# Fitting a nanobody to the RRM domain of G-rich sequence factor 1

A surface that mixes exposed hydrophobic side chains with amides and charges poses a chemical problem: a binder has to cover the oily parts without leaving polar groups stranded away from water. This site on an RRM domain of mouse G-rich sequence factor 1 spread such a mixture over a helix, a loop and nearby strands.

Target sequence: GVVRLRGLPYSCNEKDIVDFFAGLNIVDITFVMDYRGRRKTGEAYVQFEEPEMANQALLKHREEIGNRYIEIFPSRR

Starting nanobody (VHH): QLQLVESGGGLVQAGGSMRLSCAASRNIADFLVGWHRQAPGKQRELVAKIYKTAPAYADSVKGRFTISRDNTKNTVYLQMNSLKVEDTAVYYCAAIDFERLMDYWGQGTQVTVSS

The two are predicted to dock like this:
Amino acid sequence: GVVRLRGLPYSCNEKDIVDFFAGLNIVDITFVMDYRGRRKTGEAYVQFEEPEMANQALLKHREEIGNRYIEIFPSRR
Amino acid sequence: QLQLVESGGGLVQAGGSMRLSCAASRNIADFLVGWHRQAPGKQRELVAKIYKTAPAYADSVKGRFTISRDNTKNTVYLQMNSLKVEDTAVYYCAAIDFERLMDYWGQGTQVTVSS
Repeated sequence: GVVRLRGLPYSCNEKDIVDFFAGLNIVDITFVMDYRGRRKTGEAYVQFEEPEMANQALLKHREEIGNRYIEIFPSRR
Repeated sequence: QLQLVESGGGLVQAGGSMRLSCAASRNIADFLVGWHRQAPGKQRELVAKIYKTAPAYADSVKGRFTISRDNTKNTVYLQMNSLKVEDTAVYYCAAIDFERLMDYWGQGTQVTVSS
């Protein structure tokens, strides 16, 4: 189960995402970089161990990291 | 377009129970659906939400309210038990279509809890 995050603070790291999804088992986190690979775009893909965990992650749509509302979308990668 | 129609509100004594329904005009099985409420003079707040079979609740209603869905009827329910005067509000159904990036809102149903 994979979700796409949008609206992340550019300073957001893996620990911030792990903390945001506390209680859900994350297998992989991939931050989206700009065209030249220089900067984080504020998007990331998060893979969970089970599809049901991704469904639970989607319930956190528009919750905050660092005073920014995070959009969460279903994804296949 | 999607239409959402809430029903089931009314007057109930404190300690009582009530079930709200949110009927959708078409299939919402893949939508994130939730109930929000707004008391007089207060901001609208999330009460409960459901995606597929996964529910989540505001702390103020945990253990008292249950959200559920029947996809064969395109309907989401909010079962409210152990009602308190503080639960008095207009309750709104909302749905999010992740594919079209659209939010939809019903017109609301009044719930009044008397002591």

All structures and binding effects here were predicted by computation, and none was measured.

In the starting model, the binder's CDR2 loop lay against the target helix carrying Asn55, Gln56, Leu58 and Leu59, while CDR3 met target His61, Arg62, Phe73 and Pro74. Every mutation was made in the binder, and each mutant was compared with the baseline, the best design up to that point.

## The target helix and the patch beside it

Isoleucine in place of Ala56 had a strongly unfavorable predicted effect on binding. Both side chains rested on target Leu59, and binder Tyr51 gained a contact with that leucine, so the contacts did not explain the loss. Alanine stayed.

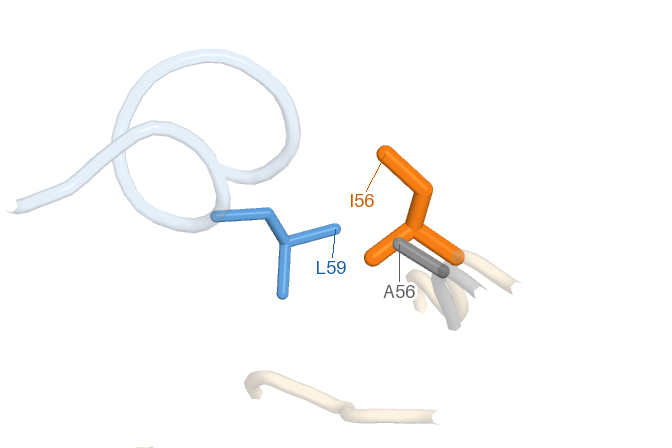
Isoleucine (orange) in place of Ala56 (gray), beside target Leu59 (blue). The close-ups each come from a single predicted structure, whose polar contacts are dashed; the text counts only contacts that most of the models share.

Grafting in glycine in place of Thr53, threonine in place of Pro55 and leucine in place of Phe98 improved the modelled grip. Gly53 gave up a marginal contact with target Glu52, while Thr55 formed a backbone hydrogen bond to target Gln56. Leu98 kept target His61 and Pro74 but lost Leu58 and Phe73, and binder Leu32 now reached His61. No single mutation could be credited, and all three entered the baseline.

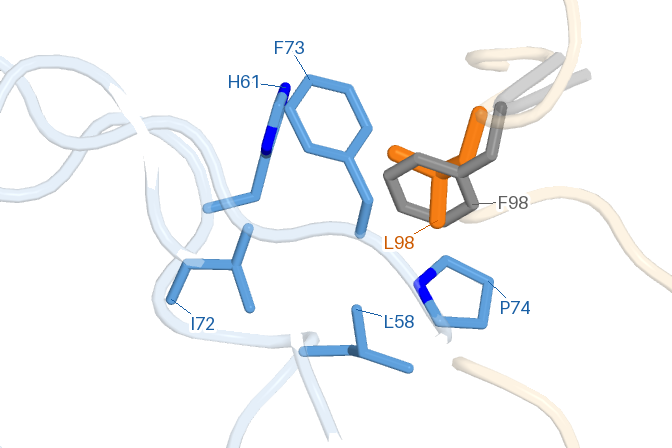
Leucine in place of Phe98, with target Leu58, His61, Phe73 and Pro74.

With valine installed in place of Lys49, the nanobody was predicted to be an inferior binder. The lysine had touched target Leu59, hydrogen-bonded to its backbone and formed a salt bridge with target Glu63. Valine preserved only the packing, which suggested that the charged tip mattered. Lysine was retained.

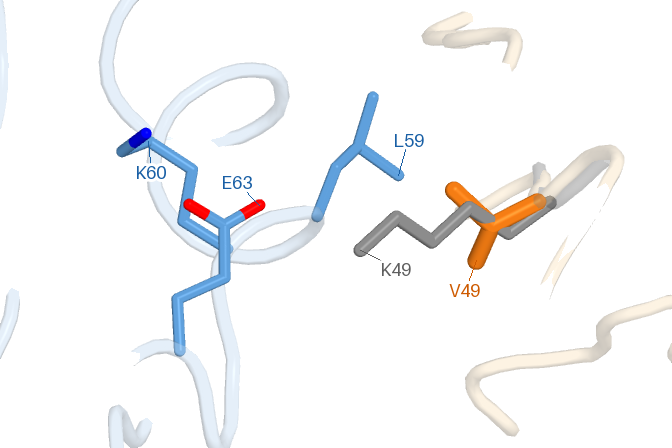
Valine in place of Lys49, with target Leu59, Lys60 and Glu63.

The mutant with glutamine in place of Tyr51, tyrosine in place of Lys52 and phenylalanine in place of Thr55 showed greatly reduced computed binding. The original residues had together engaged target Asn55, Gln56, Leu58 and Leu59. The mutant could not be placed reliably on the target, leaving no new contacts to interpret, and it was set aside.

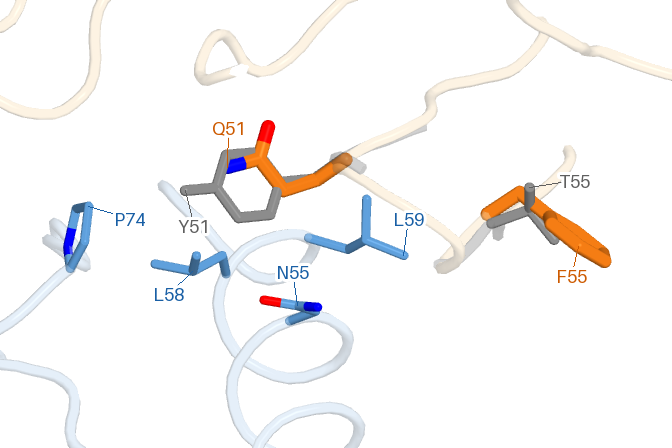
Glutamine in place of Tyr51 and phenylalanine in place of Thr55, with target Asn55, Leu58, Leu59 and Pro74.

## CDR1

With serine in place of Asp30, the binder plausibly bound about as well as before, according to the prediction. Neither residue made lasting contact with the target, which probably explained the indifference. The baseline kept aspartate.

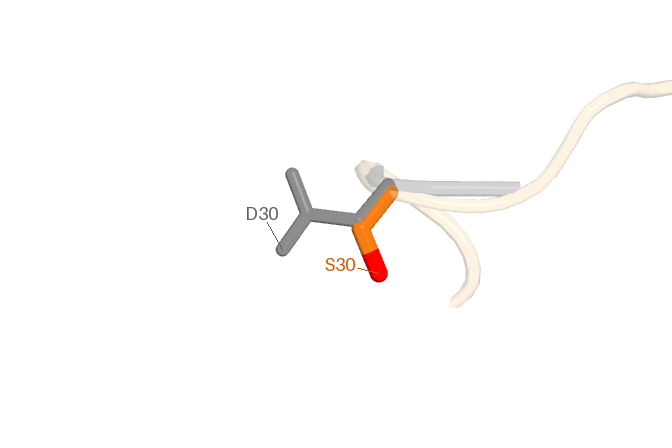
Serine in place of Asp30, with no target residue near enough to draw.

## CDR2 along the helix

Valine in place of Ala54 was computed to be unfavorable for binding. Alanine had nestled against target Asn55, Gln56 and Leu59. Valine added target Glu52 to these, but the backbone hydrogen bond from binder Thr55 to target Gln56 disappeared. Wider contact had not meant a better fit, and the mutation was dropped.

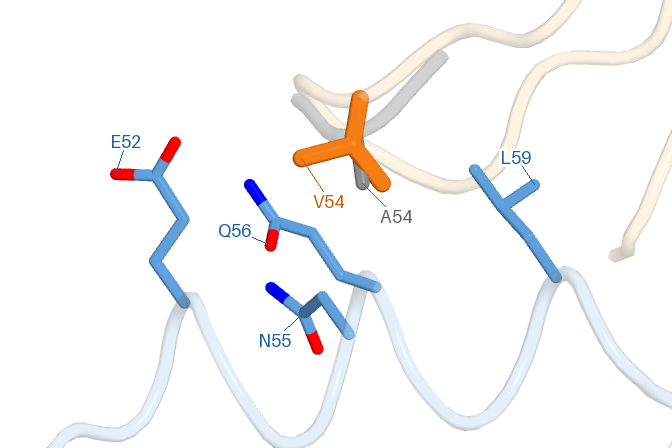
Valine in place of Ala54, with target Glu52, Asn55, Gln56 and Leu59.

Putting leucine in place of Ala54 left the predicted grip about the same. Leucine touched target Asn55 and Gln56 but not Leu59. Binder Ile96 gained target His61, and binder Leu98 traded target Pro74 for Leu58. The hydrogen bond from binder Thr55 vanished here too, so either the new packing compensated or that bond alone did not explain valine's result. Alanine remained.

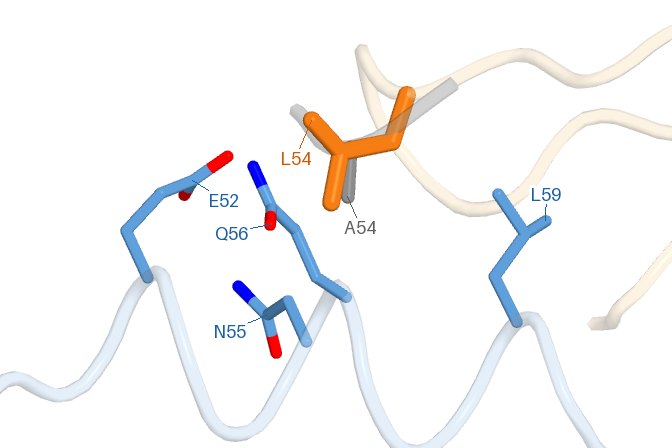
Leucine in place of Ala54, with target Glu52, Asn55, Gln56 and Leu59.

With proline in place of Tyr51, the design was expected to be a far inferior binder. Tyrosine had covered target Asn55, Leu58 and Leu59, whereas the mutant had no dependable bound arrangement. Proline removed the aromatic ring and constrained the backbone, and either change could have been responsible. Tyrosine stayed.

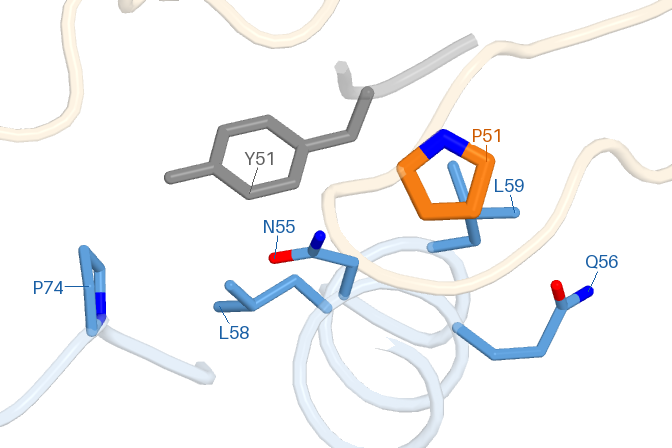
Proline in place of Tyr51, laid onto the earlier design's pose, with target Asn55, Gln56, Leu58 and Leu59.

The mutant carrying histidine in place of Tyr51, asparagine in place of Thr55 and methionine in place of Leu98 showed much weaker predicted binding. His51 held target Asn55 and Leu58 but lost Leu59. Asn55 preserved the backbone bond to target Gln56, and Met98 still met target His61 and Pro74. These modest differences did not account for so large a drop, and none of the mutations was kept.

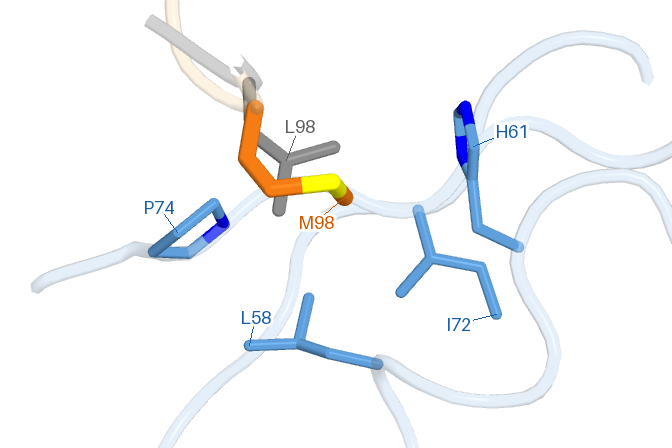
Methionine in place of Leu98, with target Leu58, His61, Ile72 and Pro74.

## Target Arg62 and the helix face

With glutamate in place of Asp103, the modelled binder plausibly held the target less well. Both acids formed a salt bridge with target Arg62. The longer, more flexible glutamate may have paid more to adopt that geometry, although the contacts showed no difference. Aspartate was retained.

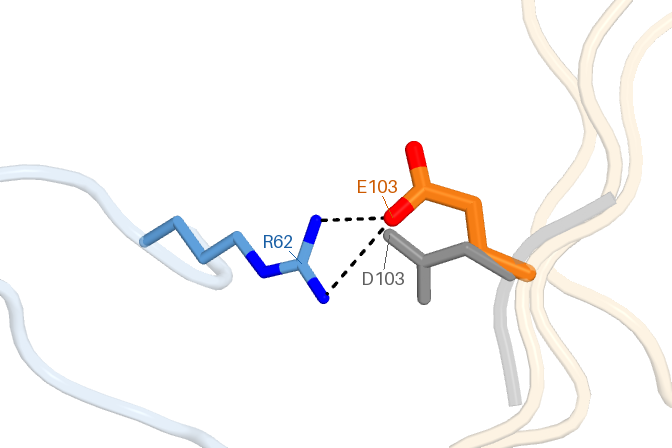
Glutamate in place of Asp103, with target Arg62.

Threonine in place of Ala54 had an unfavorable computed effect on binding. It kept target Gln56 and Leu59 but lost Asn55, and binder Thr55 again lost its hydrogen bond. Threonine and valine both branch at the beta carbon, unlike the tolerated leucine, so bulk close to the backbone was a likely problem. The baseline was unchanged.

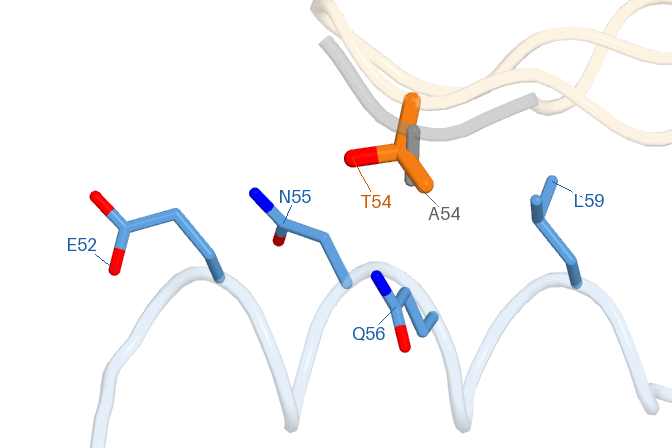
Threonine in place of Ala54, with target Glu52, Asn55, Gln56 and Leu59.

## Around target His61

Grafting isoleucine in place of Leu32 tightened the predicted grip. Both isomers leaned on target His61, so the gain may have come from a subtle difference in shape that the contacts did not reveal. Ile32 joined the baseline.

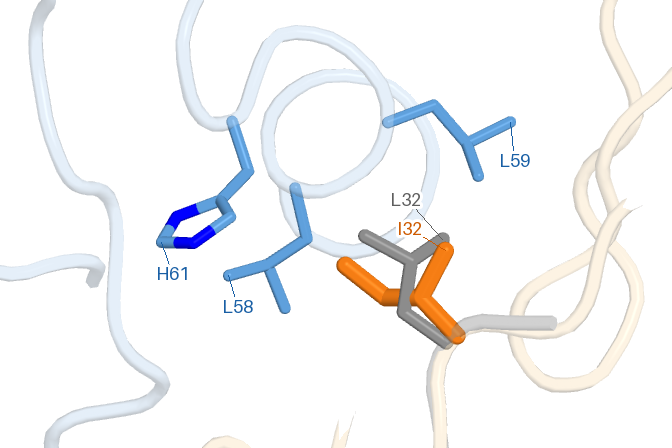
Isoleucine in place of Leu32, with target Leu58, Leu59 and His61.

With leucine back in place of Ile32, phenylalanine in place of Tyr51 and valine in place of Lys52, the prediction was for an inferior binder. Leu32 still touched target His61 and Val52 still touched target Asn55, while Phe51 kept target Asn55 and Leu58 but lost Leu59. Because the reversal at position 32 undid a gain, the cost of the other two mutations, if any, was unclear. The baseline stood.

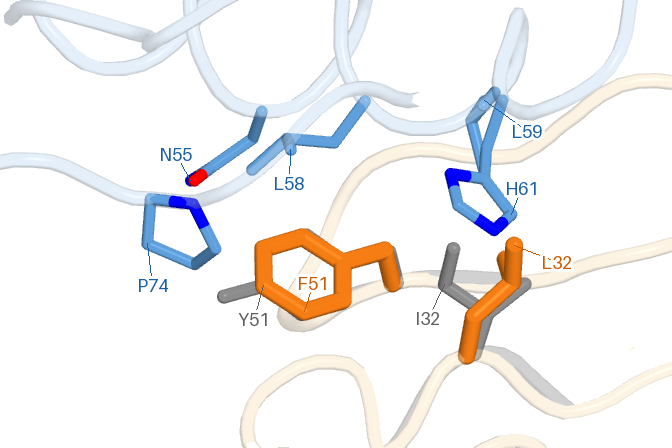
Phenylalanine in place of Tyr51 and leucine in place of Ile32, with target Asn55, Leu58, Leu59 and His61.

## CDR3 and the target strands

The mutant with glutamate in place of Leu101 showed improved computed binding. Like leucine, glutamate lay against target Phe73, but it also formed a salt bridge with target Arg6. That attraction apparently outweighed the nearby like charge of target Glu71, and Glu101 was carried forward.

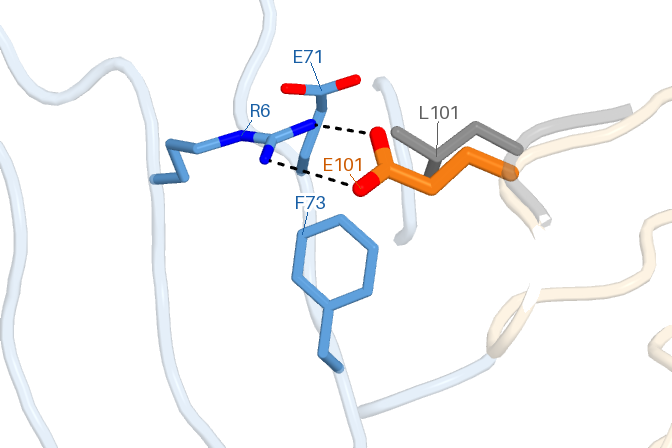
Glutamate in place of Leu101, with target Arg6, Glu71 and Phe73.

With asparagine in place of Leu98, the prediction suggested far poorer binding. In this baseline, leucine spanned target His61, Phe73 and Pro74. Asparagine kept only Phe73 and added a hydrogen bond to the backbone of target Ile72, seemingly a poor exchange for nonpolar packing. Leucine stayed.

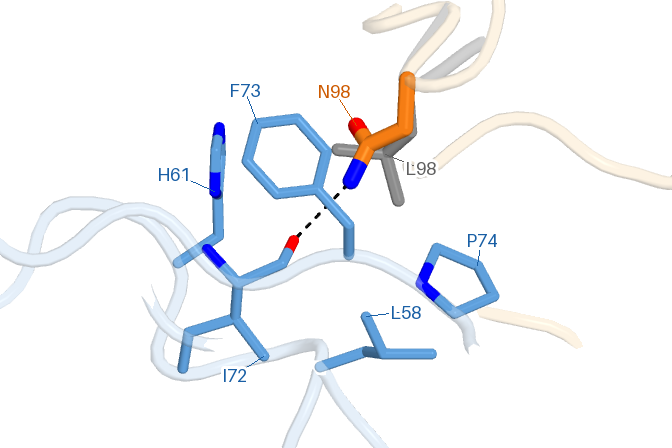
Asparagine in place of Leu98, with target His61, Ile72, Phe73 and Pro74.

Threonine in place of Ile32, isoleucine in place of Ala54 and arginine in place of Glu101 were together strongly unfavorable for predicted binding. Thr32 left target His61 and only grazed Leu59. Arg101 kept target Phe73 but replaced the salt bridge with a positive charge near target Arg4 and Arg6. Ile54 retained alanine's partners, yet binder Tyr51, Lys52 and Thr55 lost their links to target Leu59, Asn55 and Gln56, respectively.

Binder Leu98 and Glu99 did gain contacts, with target Leu58 and Pro74 respectively. Repulsion and disturbed helix packing may have outweighed these, but no single cause was isolated, and the mutant was discarded.

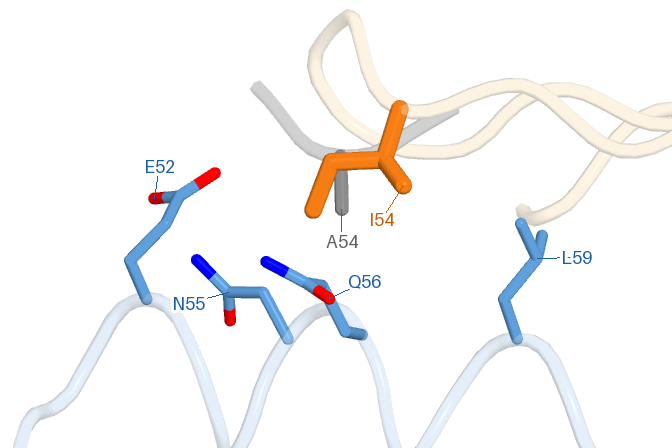
Isoleucine in place of Ala54, with target Glu52, Asn55, Gln56 and Leu59.

Introducing serine in place of Leu98 greatly loosened the modelled grip. Serine reached target Pro74 but neither His61 nor Phe73, and binder Ile32 lost His61 as well. As with asparagine, a polar side chain appeared unable to cover this patch, and leucine was kept.

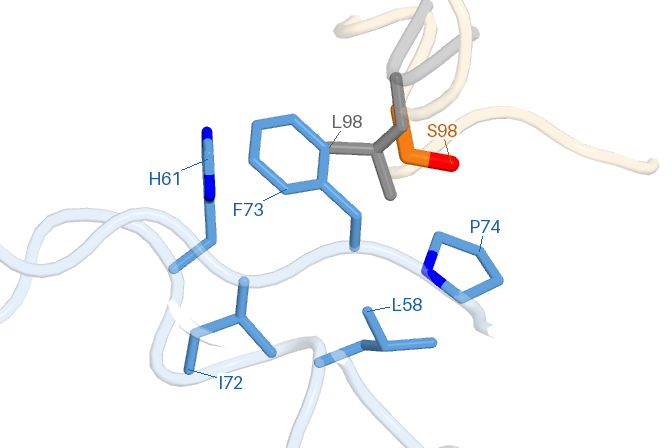
Serine in place of Leu98, with target Leu58, His61, Phe73 and Pro74.

## The whole interface

The best design carried isoleucine in place of Leu32, glycine in place of Thr53, threonine in place of Pro55, leucine in place of Phe98 and glutamate in place of Leu101. It was predicted to bind far better than the starting nanobody, and its interface was modelled with confidence.

Final sequence: QLQLVESGGGLVQAGGSMRLSCAASRNIADFIVGWHRQAPGKQRELVAKIYKGATAYADSVKGRFTISRDNTKNTVYLQMNSLKVEDTAVYYCAAIDLEREMDYWGQGTQVTVSS

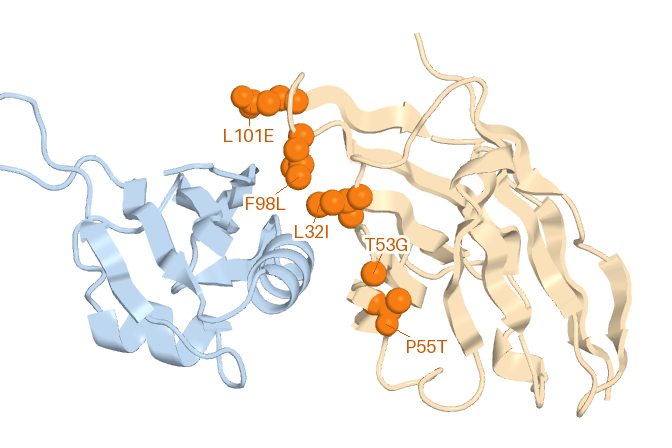
The final complex, with the target pale blue, the binder pale orange and side chains that differ from the start as orange spheres.

Along the target helix, the predictions favored a binder with tyrosine at 51, small alanines at 54 and 56, and a lysine at 49 that reached both target Glu63 and the backbone of target Leu59. Binder Lys52 and Thr55 added contacts there, though neither was tested alone. Around target His61, Phe73 and Pro74, they favored aliphatic packing from binder Ile32 and Leu98, with Ile96 alongside. Opposite target Arg6 and Arg62 they favored acids, glutamate at 101 and the shorter aspartate at 103.

The choices to avoid, by the same predictions, were beta-branched residues at 54, isoleucine at 56, valine at 49, proline at 51, small polar residues at 98 and probably a positive charge at 101. An added contact was most promising when, as with binder Glu101, it left the existing packing intact.